The target is isoform 2 of La-related protein 1, possibly just one domain of it.

Target sequence: MGSSHHHHHHSQELLKDYIKRQIEYYFSVDNLERDFFLRRKMDADGFLPITLIASFHRVQALTTDISLIFAALKDSKVVEIVDEKVRRREEPEKWPLPP

Starting nanobody, numbered sequentially along its chain: EVQLVESGGGLVQPGGSLRLSCAASGRTISNYDLGWFRQAPGQEREFVALITGSDGSPDYSDSAKGRFTISRDNAKNTVYLQMNSLKPEDTGVYFCAAQRESEPEQAYWGQGTQVTVSS

Predicted starting complex, target first:
């Protein structure tokens, strides 16, 4: 139970952490200030579909499993998931480009 | 690395037309999302139009819809913006941008071309 279960749980948690960090980067101020194509794809409330984010090359390199992306983002303090869409928690309506 | 060069800007009277070109070099951009943005002095950069790399679907700002047309010529590695019924509000520096599908954290930008709509 101890080391074997702990080692397996640790490896799976590391993958989730990589997924979470990658997606949190897209919604970081550093990225959003310069990523106008991403911001154009946002709805007026700052949401992007999780299926769009899952299609990104860097996310595909980590996983093709949408359910794992949901699990990885569940405890994020940077982004939130509502109705299978993802947005930045802080000032989410700041980032979409005007219509 | 991609290098983008805009051309076709100039001075035009209200109601006139211009066609902007953006030639890409360094890499083929056929699978890139391509866009036009503009900026007037003292203002934030404004989205004008984009055309997707995946299926060539265009998307326009409300101010551009019905007056501007974005198109791409993959054989010439070039994106165009046909601007009709120009207004003084369209005045600004027009920038071409390219971003690979699935890599939204990176984009390439041109130097810009000036468009001035004035009597």

Every structure and binding outcome here is a computed prediction, and none has been measured in an experiment.

## Design 1

For the binder carrying G35F+Q99Y, predicted association is strongly disfavored relative to the starting sequence, our baseline. Beforehand, G35 in CDR1 just grazes target F37, while Q99 in CDR3 rests against it. With aromatic rings at both positions, no reliable complex emerges, so crowding is only a guess.

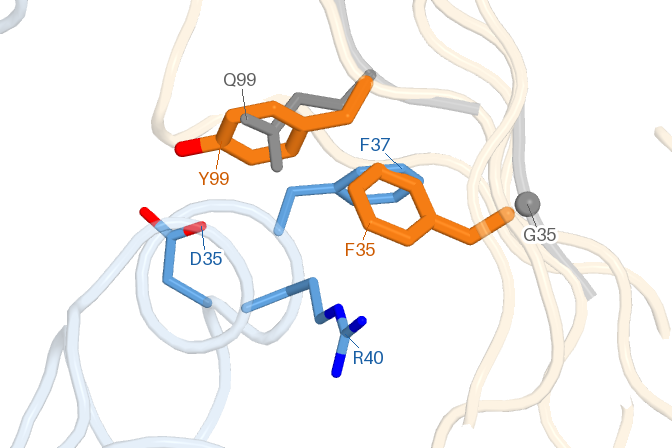
G35F+Q99Y is overlaid on the earlier pose near target D35, F37 and R40, with old side chains gray, new ones orange and target residues blue. The close-ups each come from a single predicted structure, whose polar contacts are dashed; the text follows the consensus of the predictions, so the two can differ.

## Design 2

As a result of G35D+A98G, predicted affinity falls sharply. Binder G35 and A98, in CDR3, both start at the fringe of target F37, and the variant has no dependable placement. A charge near that ring could be costly, as could a looser CDR3 base.

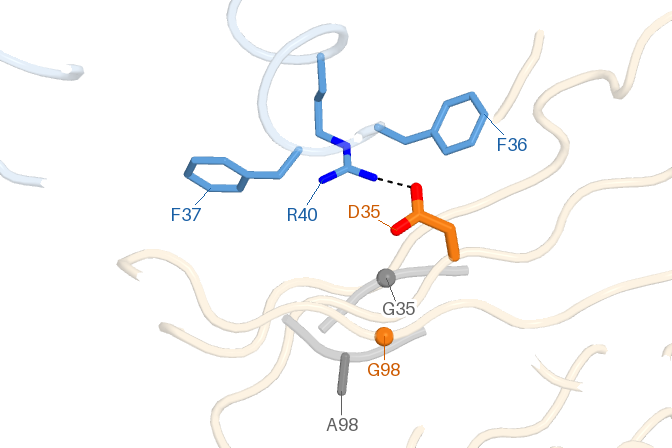
G35D+A98G is shown with target F36, F37 and R40.

## Design 3

So, Q99H+P104R versus the baseline: the variant is predicted to bind more weakly. Binder H99 still meets target F37, and A107 now joins it. In CDR3, R104 keeps the proline's contacts with target Y26, L38 and F56 and adds a salt bridge to target D35. The contacts alone don't explain the loss, though a flexible, charged arginine may suit this hydrophobic patch less than proline does.

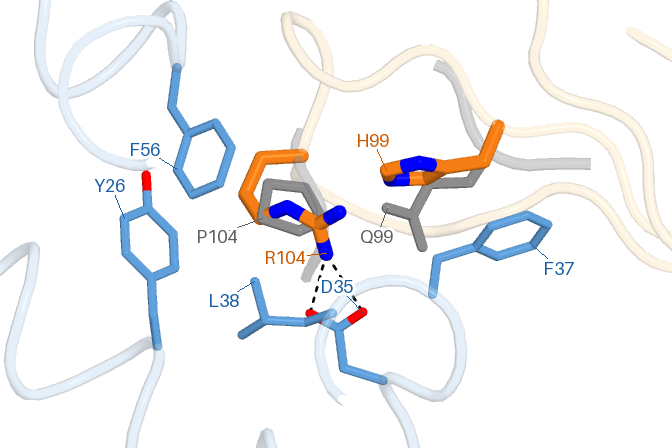
Q99H+P104R is shown with target Y26, D35, F37, L38 and F56.

## Design 4

The thing to know about G35V+Q99F is that it greatly weakens the modelled interaction. These binder positions border target F37, and once they are enlarged, no credible pose is found. Hydrophobic side chains might seem natural beside a phenylalanine, but there may be no room for them.

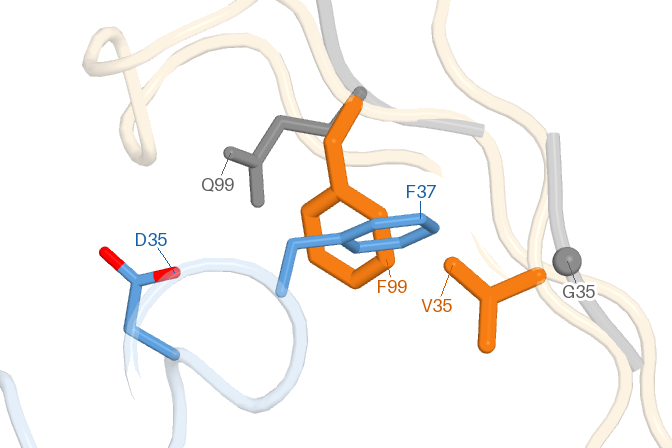
G35V+Q99F is overlaid on the earlier pose beside target D35 and F37.

## Design 5

With D33E+S102G, predicted affinity will probably increase. In CDR1, E33 keeps the aspartate's contact with target F37 and its salt bridge to target K41, perhaps at a more comfortable reach. In CDR3, G102 gives up the serine's packing against target H57 but preserves the hydrogen bond between their backbones, which needs no side chain. Binder A107 also comes against target F37. We can't divide the credit, and both substitutions enter the baseline.

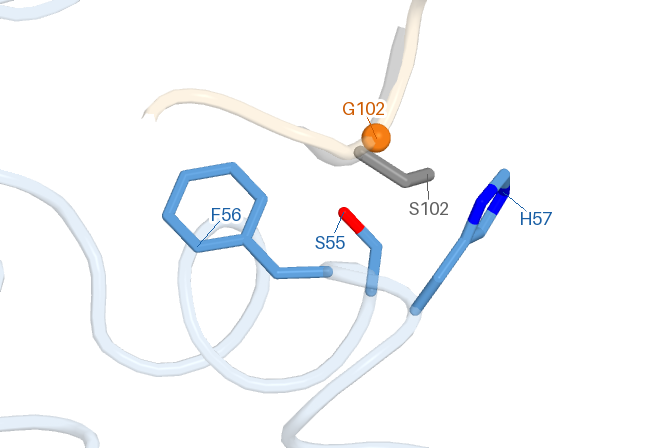
S102G is shown with target S55, F56 and H57.

## Design 6

Adding E105G+A107P should make predicted binding tighter. Binder E105, in CDR3, has been lying against target Y25 and R58, forming a salt bridge with the latter. Glycine trades all that for a backbone hydrogen bond to target D35. Where A107 touches target F37, P107 also reaches target R34 and D35, and binder P104 picks up contact with target L38. Proline may help hold the loop in a favorable shape. We carry both forward.

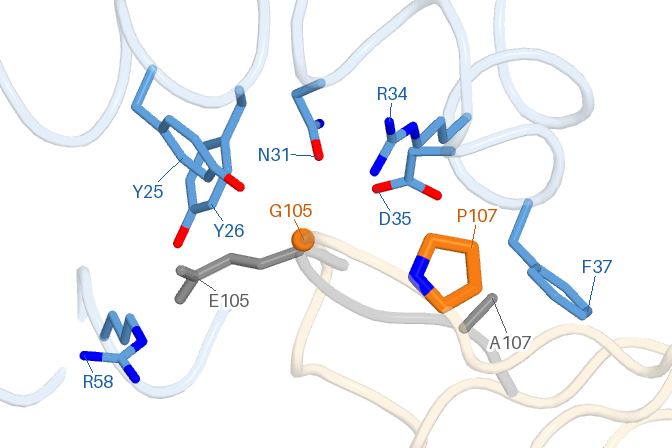
E105G+A107P is shown with target Y25, Y26, N31, R34, D35, F37 and R58.

## Design 7

For the binder carrying G105E+Q106A, predicted association is favored over the baseline. Glutamate returns to position 105 and retains the backbone hydrogen bond to target D35, so that bond doesn't require glycine. Next door, A106 touches target R34 just as the glutamine does, while binder P107 loses its contacts with target R34 and D35. These changes offer no clear reason for the gain. This is our new baseline.

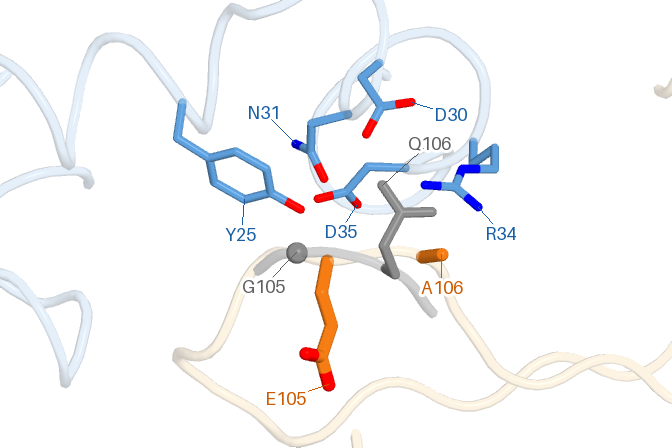
G105E+Q106A is shown with target Y25, D30, N31, R34 and D35.

## Design 8

As a result of E33F+E105Y, predicted affinity drops steeply. Binder F33 touches target F37 and K41, but cannot form the glutamate's salt bridge to that lysine. Binder Y105 keeps the backbone hydrogen bond to target D35. The missing charge pair is the visible suspect, although the tyrosine's bulk could contribute.

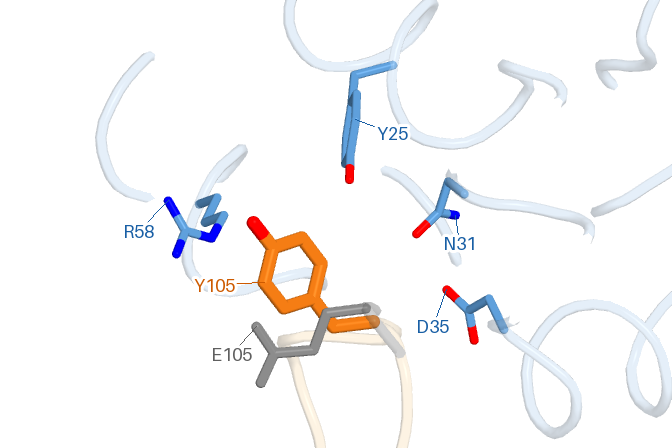
E105Y is shown with target Y25, N31, D35 and R58.

## Design 9

So, L50W+D59Y versus the baseline: the variant is predicted to bind far more weakly. We are now in CDR2, where L50 nestles against target F37 and R40, and D59 forms a salt bridge with R40. The variant cannot be placed reliably. Tryptophan may overfill the leucine's space, and tyrosine removes the arginine's charged partner.

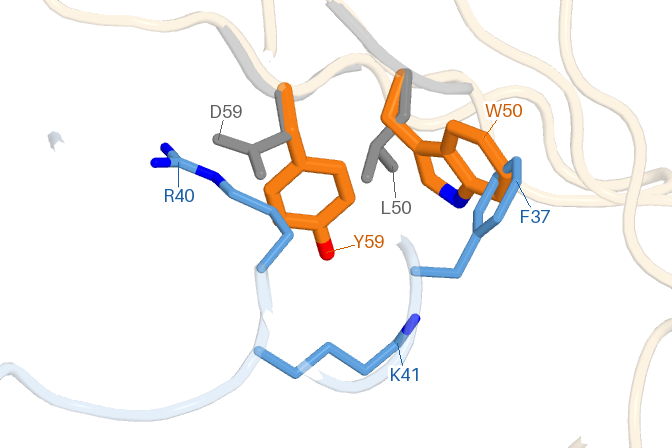
L50W+D59Y is overlaid on the earlier pose beside target F37, R40 and K41.

## Design 10

The thing to know about D59Y+G102N is that it severely weakens the modelled interaction. Binder Y59 leans on target R40 without the salt bridge, and binder Y60 loses its backbone hydrogen bond to that arginine. N102 keeps the backbone link to target H57 and adds packing there, while binder E105 gains a salt bridge to target R58. Both designs with D59Y fare badly, which suggests the aspartate matters, though neither isolates it.

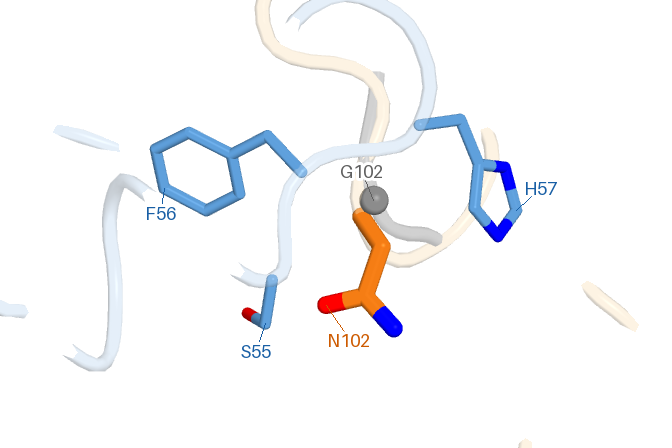
G102N is shown with target S55, F56 and H57.

## Design 11

With L34M+P104V, predicted affinity will probably decrease a great deal. In CDR1, M34 only skims target F37, as the leucine does. V104 still meets target Y26, L38 and F56, but binder E105 loses its backbone hydrogen bond to target D35. Proline may therefore shape the loop as well as fill the patch, although M34 could share the blame.

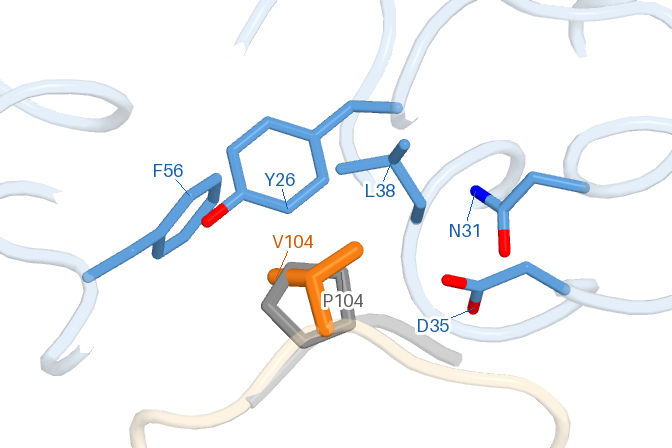
P104V is shown with target Y26, N31, D35, L38 and F56.

## Design 12

Adding E33K+A98W should make predicted binding weaker. Binder K33 stays against target F37, but the salt bridge disappears, leaving a positive charge near target K41. W98, for all its size, hardly contacts target F37 any more than alanine does, and binder L50 loses touch with target R40. Along with design 8, this points toward an acid at position 33.

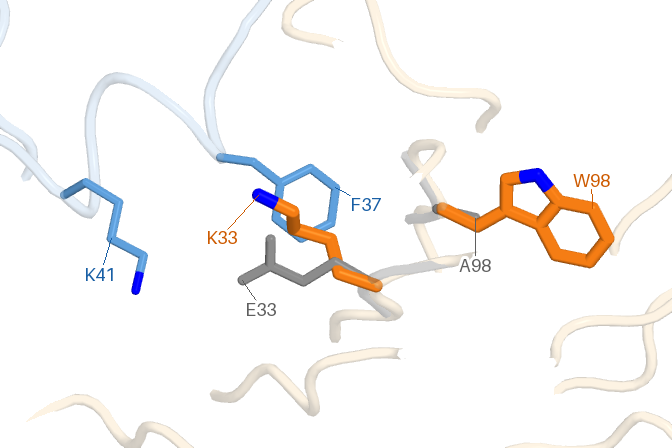
E33K+A98W is shown with target F37 and K41.

## Design 13

For the binder carrying L34E+G35S, predicted association is heavily disfavored relative to the baseline. Both original residues have only glancing contact with target F37, yet the variant yields no trustworthy complex. Position 34 usually points into a nanobody's core, where a charge would be unwelcome, and even serine may be too large at 35.

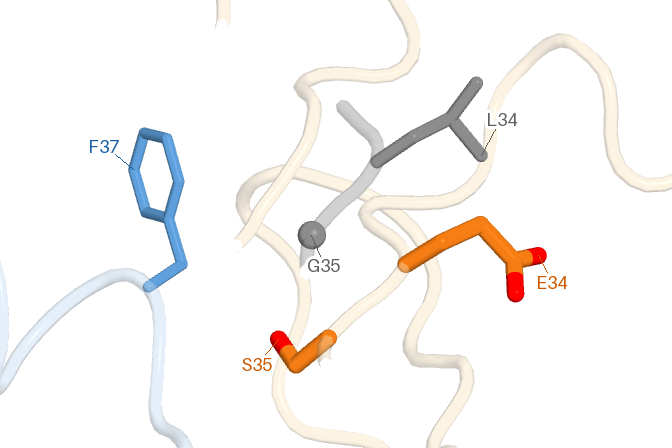
L34E+G35S is shown with target F37.

## Design 14

As a result of L34W+A97M, predicted affinity decreases markedly. Binder A97, at the base of CDR3, sits directly against target F37, with L34 at the margin. With both enlarged, the pose becomes too uncertain to read. Added bulk might distort the surface that receives the ring.

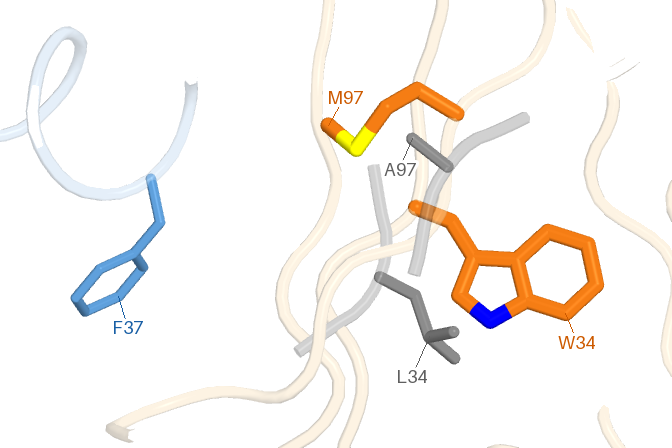
L34W+A97M is shown with target F37.

## Design 15

So, Q99V+P107E versus the baseline: the variant is predicted to bind much less tightly. Binder V99 still touches target F37 but lacks the hydrogen bond that Q99 now makes to target D35. E107 keeps the proline's contact with target F37 and hydrogen-bonds to the backbone of target F36 and F37, but presses its negative charge against target D35.

The loop's other contacts shift too. Binder E105 moves its backbone hydrogen bond from target D35 to R34 and engages target Y25 and R58, while A106 leaves R34. Repulsion and lost bonds around D35 plausibly outweigh the gains.

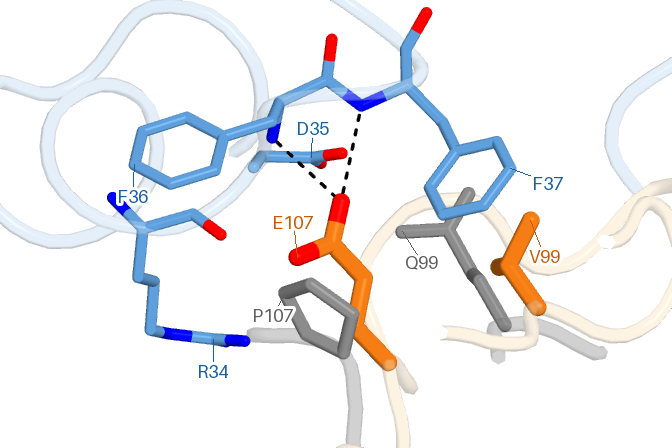
Q99V+P107E is shown with target R34, D35, F36 and F37.

## Design 16

The thing to know about L34I+A97I is that it weakens the modelled interaction. I34, like leucine, scarcely reaches target F37. I97 extends the alanine's contact with target F37 to target F36. In the framework, the binder's own F37 gains contact with target L97, but binder R45 loses target F36. The larger residue at 97 may simply displace useful packing.

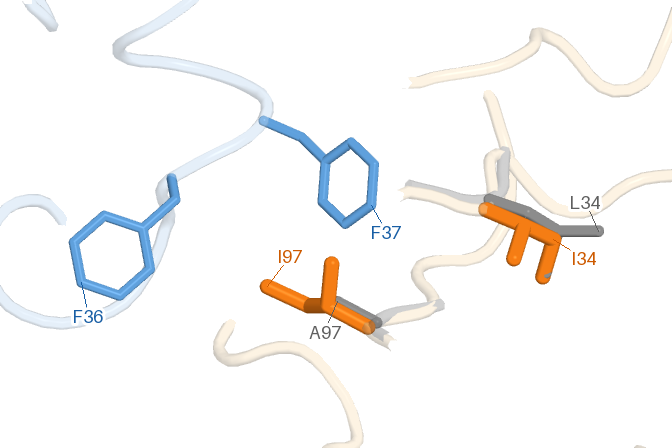
L34I+A97I is shown with target F36 and F37.

## What this target wants

The best design overall is design 7, which differs from the start by D33E+S102G+Q106A+A107P. It is predicted to bind far better, with a confidently modelled interface.

Final sequence: EVQLVESGGGLVQPGGSLRLSCAASGRTISNYELGWFRQAPGQEREFVALITGSDGSPDYSDSAKGRFTISRDNAKNTVYLQMNSLKPEDTGVYFCAAQREGEPEAPYWGQGTQVTVSS

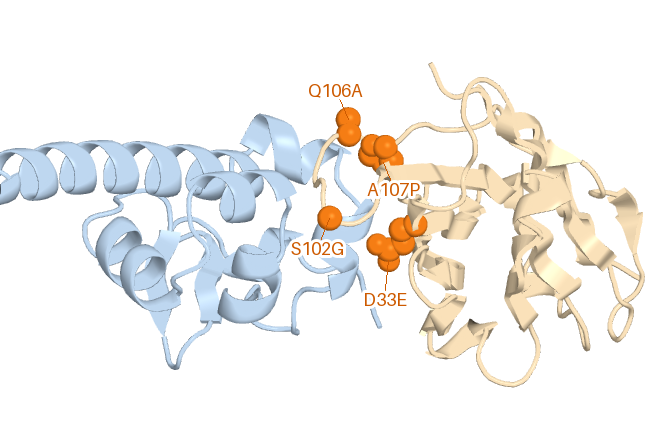
The whole final complex is shown with the target pale blue, the binder pale orange and the side chains that differ from the start as orange spheres.

Because substitutions come in pairs, the preferences at single positions are inferences. The predictions favor a close fit around target F37, supplied by binder E33, L50, A97, Q99 and P107, with glycine left at 35 and leucine at 34. Framework residues, never varied here, extend the interface: binder F37, R45 and W109 meet target F36, binder F47 meets target R40 and L97, and binder D62 meets target P99.

For charge, the predictions favor acids at binder positions 33 and 59, facing target K41 and R40. In CDR3, they favor proline at 104 against target Y26, L38 and F56, and small residues at 102 and 106 beside target H57 and R34. Target D35 takes hydrogen bonds from binder Q99 and the backbone of E105.

They disfavor extra bulk around target F37, loss of either acid, replacement of either CDR3 proline, and a negative charge at 107 beside target D35. A new salt bridge or additional packing is no guarantee of tighter predicted binding.